Engineer: The target is a DNA-binding NarL/FixJ family response regulator from Actinomadura.

Target sequence: MNDVVRPPVTREPFSGLQREIMVLLAAGLTDAAVAARLRVSQRTVQRHVRRTMAQLDARTRFELGIRLAELCLV

Starting nanobody, numbered sequentially along the chain: QVQLVESGGGLVQAGGSLRLSCAASGLTFSYWWMGWFRQAPGKEREFVAAIGGDGSTEYADSVKGRFTISRDNSKNTQYLQMNSLKPEDTAVYYCAALRLIVDGGPSLTPYWGQGTQVTVSS

A model of the two together, with the target as the first chain:
């Protein structure tokens, strides 16, 4: 009984543009509103969202927000 | 301090309907995303439905067309209308909310209710 169950891979909190996109989307803003507020293209927002949702196995944006908060990524 | 209180759960026959409510206190409603998760014994927590501050909605595929989420900002309350209930919908239903915290920059704080049991019998 000497093996400890290893935790999942350690994750650093998101920072910069990625963090701002994730927080605003999880708070309920549309992709367009996030893009306008952050002065980036809507395509840039959508790319970040798609990648992050896949990484966190989230199928909806509310679910993404919950996972981001619970994993302390934002 | 934020509190979320669910109500409206109970026992219902398959094909029936229930309306869940989640009243929030201790918050100012304009910038909150709210929703529901459910968990059956021995299973992982499952997303059900959510509604954003702008009224946009999201639904799990398993409930689309049967469940409708809505909110009344004047009462700080969200509602989940559940129609055409199936035994597979049996679970504890949890209200959840994401608060945007602006001091020190945007961040998210999740809040959870204590849950309300929904049991659908055949």

Analyst: Every structure and binding outcome here is a prediction from modeled complexes, not a measurement.

Engineer: What happens with p.Glu58Tyr and p.Leu100Phe in the starting nanobody?

Analyst: The pair is computed to be unfavorable. The binder's Glu58, in CDR2, rests against target Thr60 and Arg61 and hydrogen bonds to the backbone of Arg61 and Phe62. Its Leu100, in CDR3, meets target Ala27. The variant has no reliable pose, so its contacts are unknown, though tyrosine may be a poor substitute for a carboxylate facing backbone amides. The starting design remains the template.

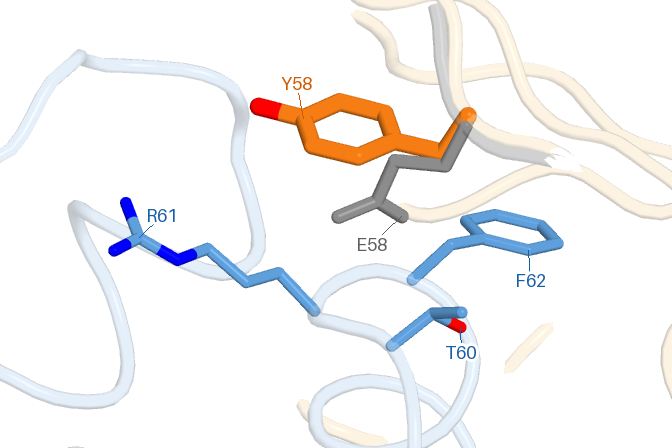
The mutation p.Glu58Tyr is overlaid on the template's pose near target Thr60, Arg61 and Phe62, with the old side chain gray, the new one orange and target residues blue. Only one of the repeated predictions is pictured each time, with dashes for its possible hydrogen bonds; the discussion ignores those that don't recur across predictions.

Engineer: And p.Glu58Tyr with p.Leu98Phe?

Analyst: This is also computed to be unfavorable. Besides replacing the glutamate, it enlarges the binder's CDR3 Leu98, which nestles against target Phe62, Gly65 and Ile66. A ring might crowd that helix face, but the placement is uncertain and either mutation could be responsible.

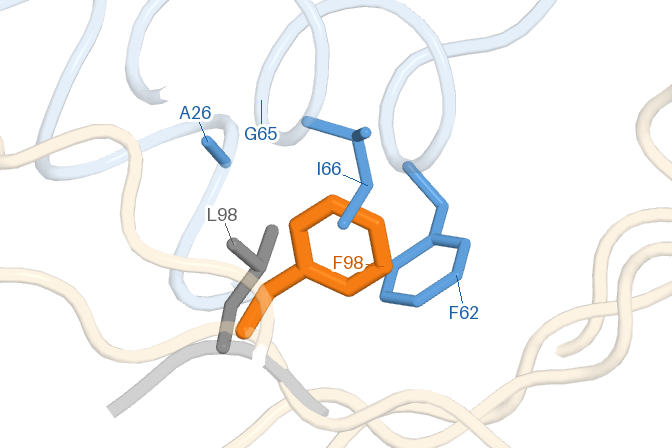
An overlay on the template's pose shows p.Leu98Phe beside target Phe62, Gly65 and Ile66.

Engineer: What about p.Trp33Tyr and p.Gly35Leu in CDR1?

Analyst: They are computed to be unfavorable. The binder's Trp33 covers target Ala27, Gly28 and Phe62, while its Gly35 only grazes Phe62. Leucine may need room that glycine never did, although no dependable complex emerges to show it.

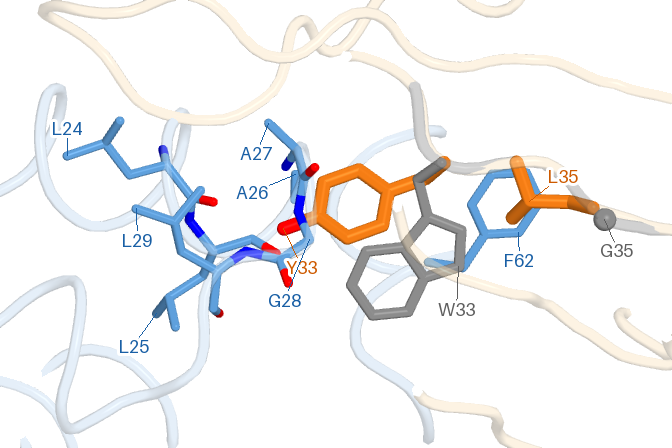
Here p.Trp33Tyr and p.Gly35Leu are superimposed on the template's pose near target Ala27, Gly28 and Phe62.

Engineer: How does p.Leu98Phe fare alongside p.Leu108Met?

Analyst: That combination is computed to be unfavorable. In the template, these CDR3 leucines make nonpolar contacts, Leu98 around target Phe62 and Leu108 at target Ala26. Both replacements remain hydrophobic, yet the variant finds no convincing pose, suggesting that shape matters too.

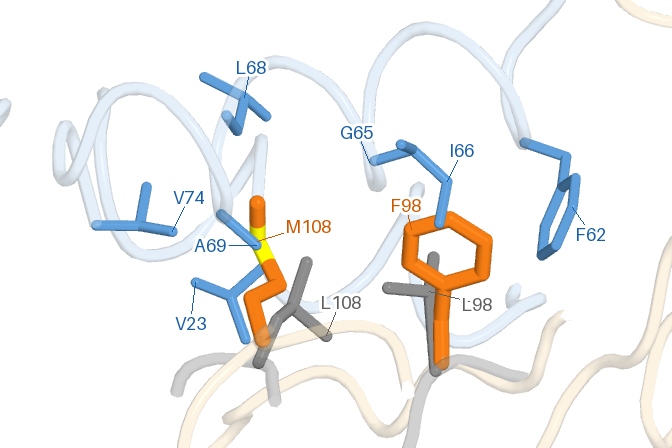
The template's pose carries overlays of p.Leu108Met and p.Leu98Phe near target Val23, Phe62, Ile66 and Val74.

Engineer: Suppose we combine p.Trp33Ser and p.Pro110His.

Analyst: The result is computed to be roughly neutral, so the template stays. The binder's Ser33 keeps target Phe62 but loses the tryptophan's reach to Ala27 and Gly28. In CDR3, His110 retains proline's contact with target Ala69 and adds Glu70, which also gains a hydrogen bond from the binder's Trp112. The gains may offset the losses.

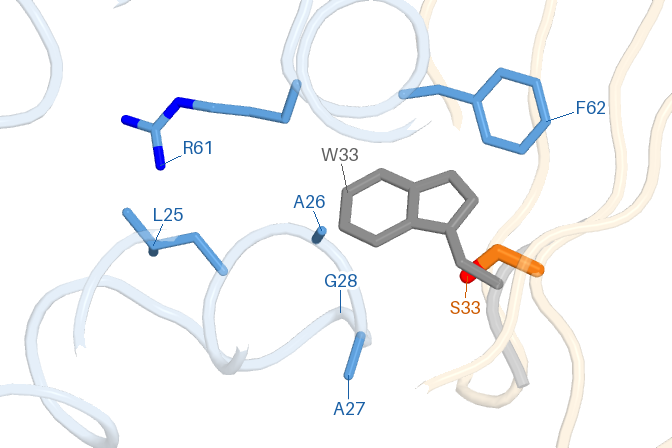
The mutation p.Trp33Ser appears with target Ala27, Gly28 and Phe62.

Engineer: What do p.Met34Glu and p.Glu58Trp do?

Analyst: Together they are computed to be unfavorable, and the binding geometry is unresolved. The binder's Met34, in CDR1, hardly reaches target Phe62 and usually points into a nanobody's core, where a charge would be costly. Tryptophan at 58 also lacks the carboxylate that bonds to the target backbone.

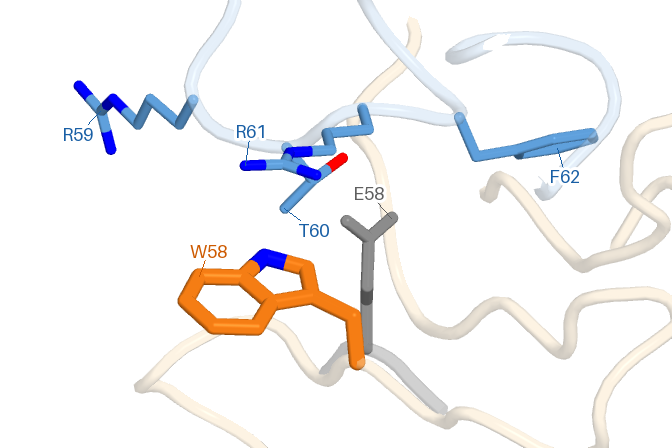
Laid onto the template's pose, p.Glu58Trp is shown by target Thr60, Arg61 and Phe62.

Engineer: And p.Tyr31Arg with p.Leu100Phe?

Analyst: This variant is computed to be unfavorable. The binder's CDR1 Tyr31 brushes target Ala27, and its Leu100 sits against the same residue. A charge or a bulkier ring may suit that small nonpolar spot poorly, but without a trustworthy pose this is conjecture.

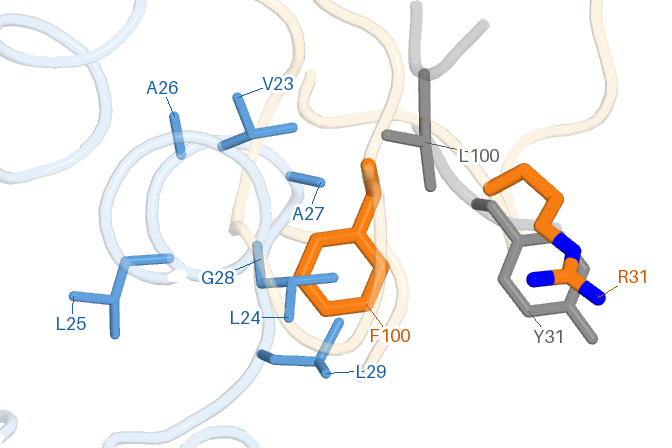
Both p.Leu100Phe and p.Tyr31Arg are overlaid on the template's pose around target Ala26, Ala27 and Gly28.

Engineer: What comes of p.Arg99Met and p.Pro110Leu in CDR3?

Analyst: These are computed to be favorable, and the variant becomes the template. The binder's position 99 has no stable target contact before or after. Position 110 moves from target Ala69 to Ile66, a natural hydrophobic partner for leucine. The nanobody shifts, bringing its Trp32 against target Leu25 and Ala26, with a hydrogen bond to the Leu25 backbone. It gives up the salt bridge from its Arg45 to target Glu70, plus contacts from Phe47 to target Thr60 and Ala96 to target Phe62. Neither mutation can be credited alone.

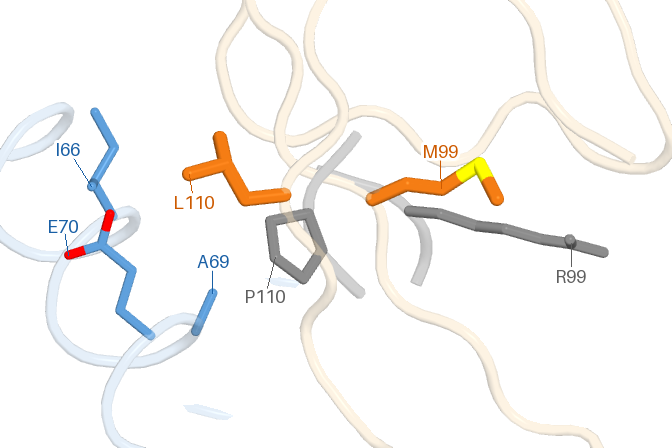
The mutations p.Pro110Leu and p.Arg99Met are shown with target Ile66, Ala69 and Glu70.

Engineer: On that template, what about p.Leu98Gln and p.Leu110Lys?

Analyst: They are computed to be strongly unfavorable. Both binder leucines lean on target Ile66, and Leu98 also meets Phe62 and Gly65. No credible pose remains, plausibly because polar and charged groups now face a hydrophobic patch.

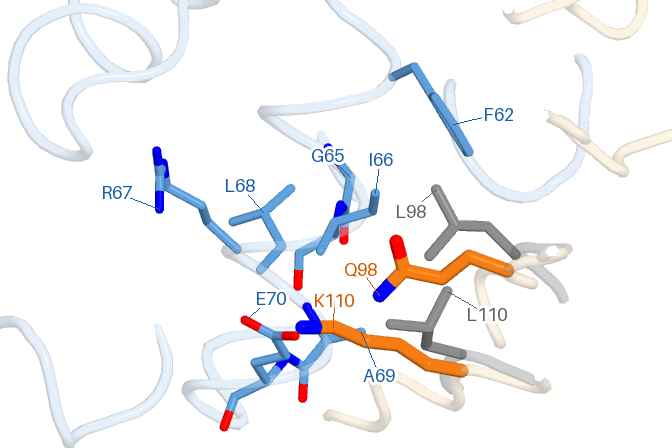
An overlay places p.Leu110Lys and p.Leu98Gln on the template's pose beside target Phe62, Ile66 and Glu70.

Engineer: How about p.Pro106Phe and p.Ser107Tyr?

Analyst: The pair is computed to be unfavorable. In the binder's CDR3, Pro106 rests on target Val23, whereas Phe106 only skims Arg19. Ser107 grazes target Val74, but Tyr107 finds no lasting partner. The binder moves, and its Leu108 gains target Ala26, while Trp32 loses its bond to target Leu25 and Trp33 leaves target Arg61. Proline may help shape this loop.

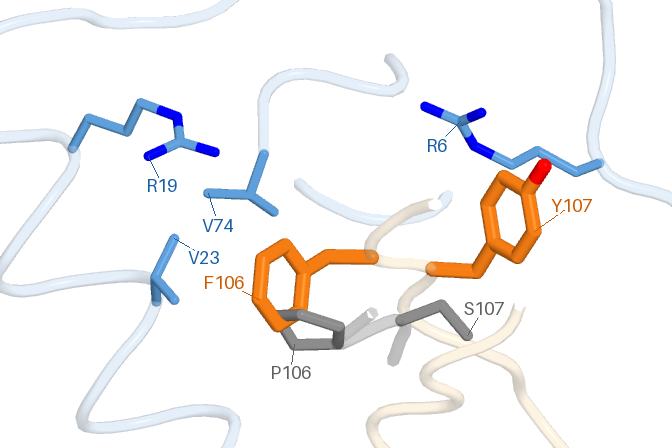
Target Arg19, Val23 and Val74 are drawn with p.Pro106Phe and p.Ser107Tyr.

Engineer: What is the outcome for p.Trp33Phe with p.Val102Tyr?

Analyst: It is computed to be favorable, giving a new template. The binder's Trp33 touches target Arg61 and Phe62; in a shifted pose, Phe33 keeps both and adds Ala26, Ala27 and Gly28. The smaller ring may seat better there, though its effect is not isolated. In CDR3, Val102 has no steady partner, and Tyr102 lightly touches target Leu24 and Arg37. The binder's Tyr31 gains target Leu29, its Phe37 gains target Glu63, and the Arg45 salt bridge returns, while Trp32 leaves target Leu25 and Ala26.

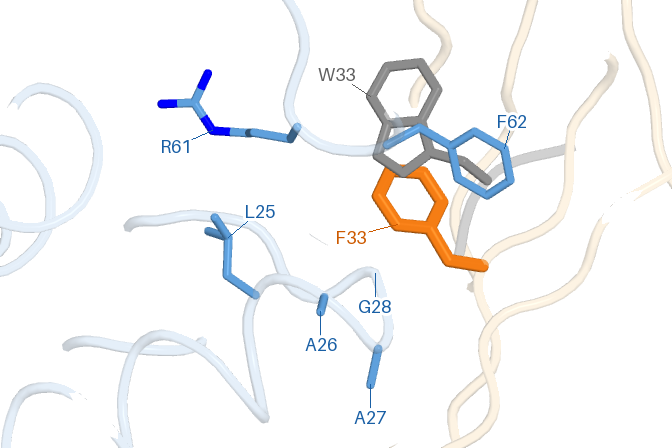
The mutation p.Trp33Phe is shown among target Ala26, Ala27, Gly28, Arg61 and Phe62.

Engineer: And then p.Phe33Asn with p.Leu98Gly?

Analyst: That is computed to be highly unfavorable. The binder's Phe33 and Leu98 both reach target Ala26 and Phe62, and between them cover Ala27, Gly28, Arg61, Gly65 and Ile66. The variant cannot be placed reliably, probably because so much nonpolar surface disappears at once.

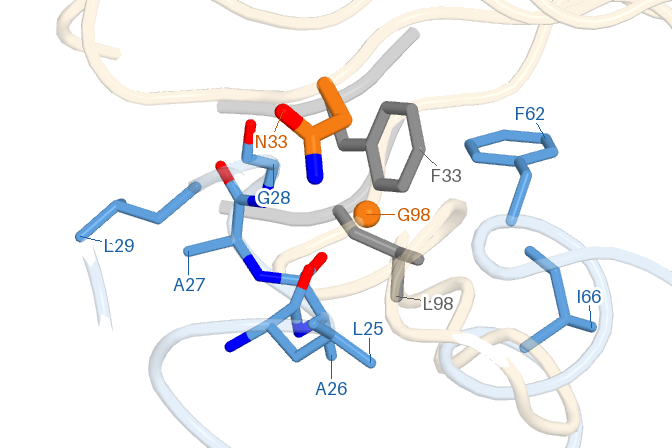
Superimposed on the template's pose, p.Phe33Asn and p.Leu98Gly appear near target Ala26, Phe62 and Ile66.

Engineer: What about p.Phe29Ser and p.Gly53Thr?

Analyst: This pair is computed to be favorable and is carried forward as the template. The binder's position 29, in CDR1, makes no persistent target contact either way. In CDR2, Gly53 only brushes target Gly28, whereas Thr53 hydrogen bonds to the backbone of target Ala27 and forms a backbone-to-backbone bond with Gly28. A small hydroxyl side chain suits exposed backbone where a helix ends, which may explain the gain, though the serine could contribute indirectly.

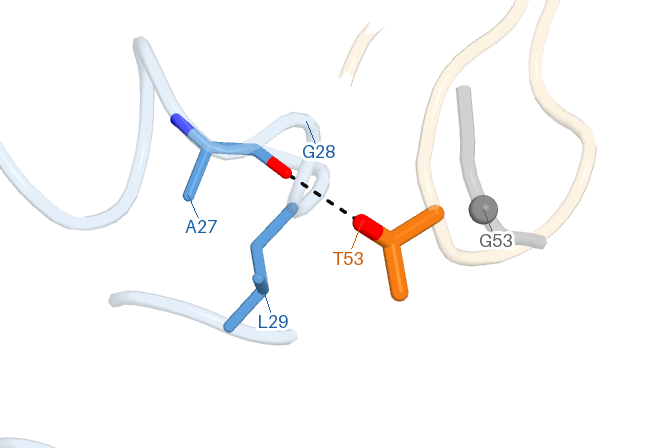
The mutation p.Gly53Thr sits beside target Ala27, Gly28 and Leu29.

Engineer: How do p.Asp54Tyr and p.Leu110Tyr compare with that template?

Analyst: They are computed to be unfavorable. The binder's CDR2 Asp54 lies against target Thr30 and hydrogen bonds to its side chain and backbone. Tyr54 still touches Thr30 but trades those bonds for bonding to the Gly28 backbone. The binder's Tyr110 keeps leucine's contacts with target Ile66, Ala69 and Glu70 and adds a hydrogen bond to Glu70, while its Phe33 loses target Ala27. The new bonds apparently do not repay the losses.

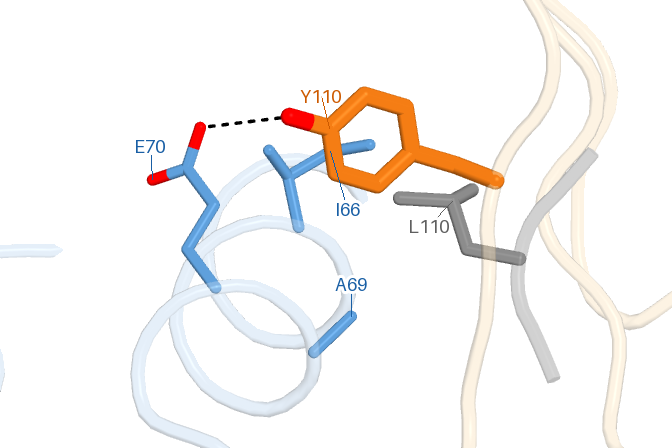
The close-up shows p.Leu110Tyr with target Ile66, Ala69 and Glu70.

Engineer: And p.Phe33Leu with p.Ala96Pro?

Analyst: The effect is computed to be markedly unfavorable. Of the ring's broad footprint, the binder's Leu33 keeps only target Phe62. In CDR3, Pro96 retains alanine's contact with Phe62 and adds target Ile66, but proline may distort the strand. As the pose changes, the binder's Tyr31 loses a hydrogen bond to target Arg37, Thr53 loses its bond to target Ala27, and Phe37 leaves target Glu63.

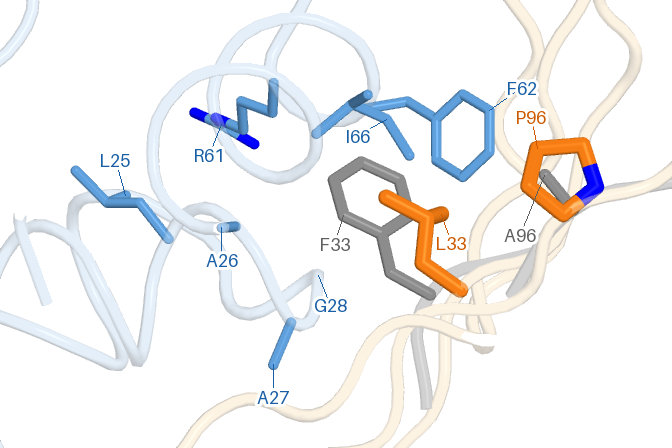
Target Ala27, Gly28, Phe62 and Ile66 are drawn with p.Phe33Leu and p.Ala96Pro.

Engineer: What happens with p.Ala50Pro and p.Ala96Val?

Analyst: They are computed to be very unfavorable. Both binder alanines touch target Phe62. Pro50, in CDR2, still does, but Val96 has no consistent contact. The nanobody repositions, with Trp32 gaining target Leu25, Ala26 and Gly65, while Tyr31 loses target Leu29 and Arg37, and Phe33 loses Ala26. The space around the target's ring seems to suit small side chains.

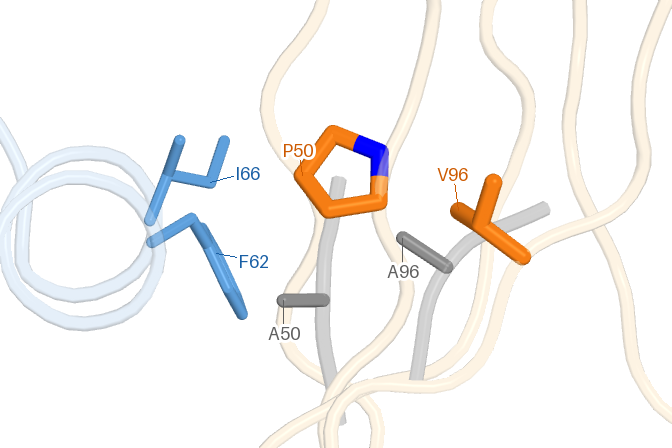
The mutations p.Ala50Pro and p.Ala96Val appear with target Phe62 and Ile66.

Engineer: What about p.Ala50Phe and p.Asp54Gly?

Analyst: This variant is computed to be strongly unfavorable, with no well-defined pose. A ring at binder position 50 may take the space target Phe62 needs, and glycine at 54 removes the side chain that engages target Thr30. Either could matter.

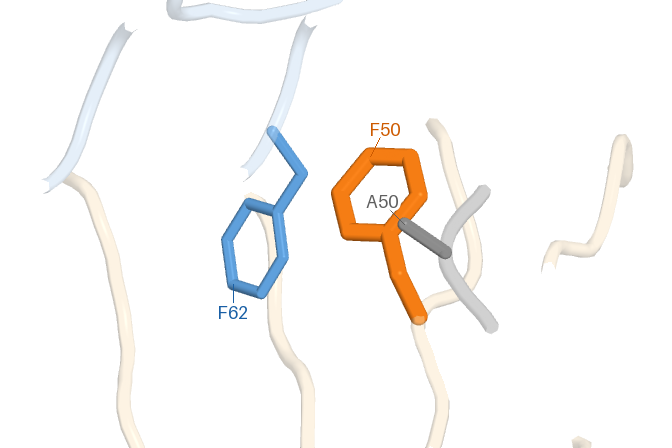
An overlay of p.Ala50Phe on the template's pose is shown with target Phe62.

Engineer: And p.Tyr31Phe with p.Leu100Lys?

Analyst: These are computed to be unfavorable by a wide margin. The binder's Tyr31 rests on target Leu29 and hydrogen bonds to Arg37; Phe31, lacking the hydroxyl, merely grazes Gly28. Leu100 meets target Ala27, while the charged Lys100 only skims Ala26 and Val74. In the altered pose, the binder's Trp32 gains target Leu25, Ala26 and a bond to the Arg61 backbone, but its Phe33 loses Ala26, Ala27 and Gly28.

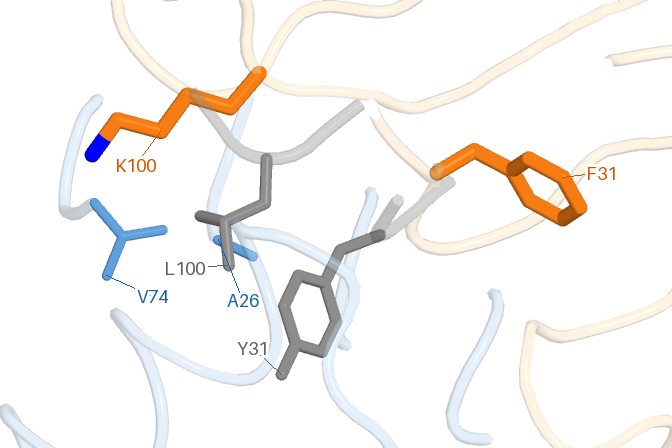
With the template laid onto the variant's pose, p.Tyr31Phe and p.Leu100Lys are shown with target Ala26 and Val74.

Engineer: How about p.Ala96Tyr and p.Leu98Phe?

Analyst: The combination is computed to be sharply unfavorable. The binder's Ala96 and Leu98 both meet target Phe62, with Leu98 extending to Gly65 and Ile66. Adding rings there may overfill the site, though the pose is too uncertain to confirm a clash.

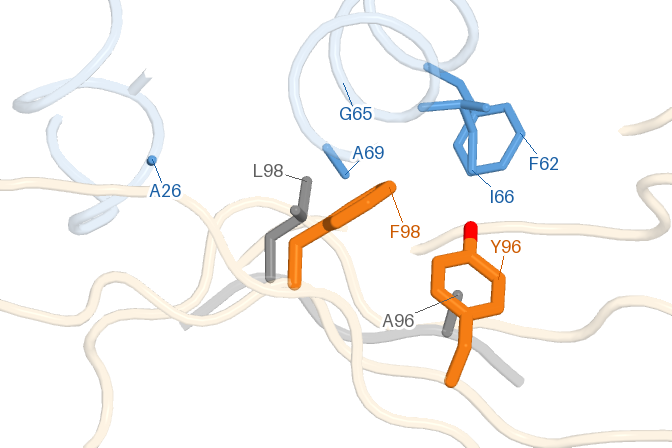
The template's pose carries overlays of p.Leu98Phe and p.Ala96Tyr near target Phe62, Gly65 and Ile66.

Engineer: Which design is best overall?

Analyst: The template carrying p.Arg99Met, p.Pro110Leu, p.Trp33Phe, p.Val102Tyr, p.Phe29Ser and p.Gly53Thr. It is computed to be far more favorable than the start, with a confidently modeled interface.

Final sequence: QVQLVESGGGLVQAGGSLRLSCAASGLTSSYWFMGWFRQAPGKEREFVAAIGTDGSTEYADSVKGRFTISRDNSKNTQYLQMNSLKPEDTAVYYCAALMLIYDGGPSLTLYWGQGTQVTVSS

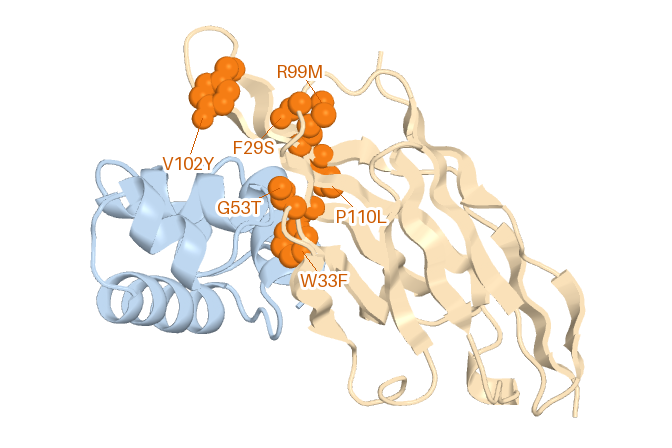
The whole final complex shows the target in pale blue, the binder in pale orange and side chains that differ from the start as orange spheres.

Engineer: What does this target want from a binder?

Analyst: The predictions favor a fitted hydrophobic surface around target Phe62 and Ile66. The binder supplies small alanines at 50 and 96, leucines at 98 and 110, and framework aromatics Phe37, Phe47 and Trp112. Its Phe33 spans from target Phe62 to Ala26, Ala27 and Gly28, with Leu100 and Leu108 adding nonpolar cover at those alanines.

Around that center, they favor well-placed hydrogen bonds: binder Tyr31 to target Arg37, Thr53 to the Ala27 and Gly28 backbone, Asp54 to Thr30, Glu58 to the Arg61 and Phe62 backbone, and the Pro106 backbone to Arg19.

Since the mutations come in pairs, individual effects remain inferences. Still, the predictions argue against enlarging binder positions 50, 96 or 98, swapping Asp54 or Glu58 for aromatics, and putting polar or charged side chains in place of the leucines at 98 and 100.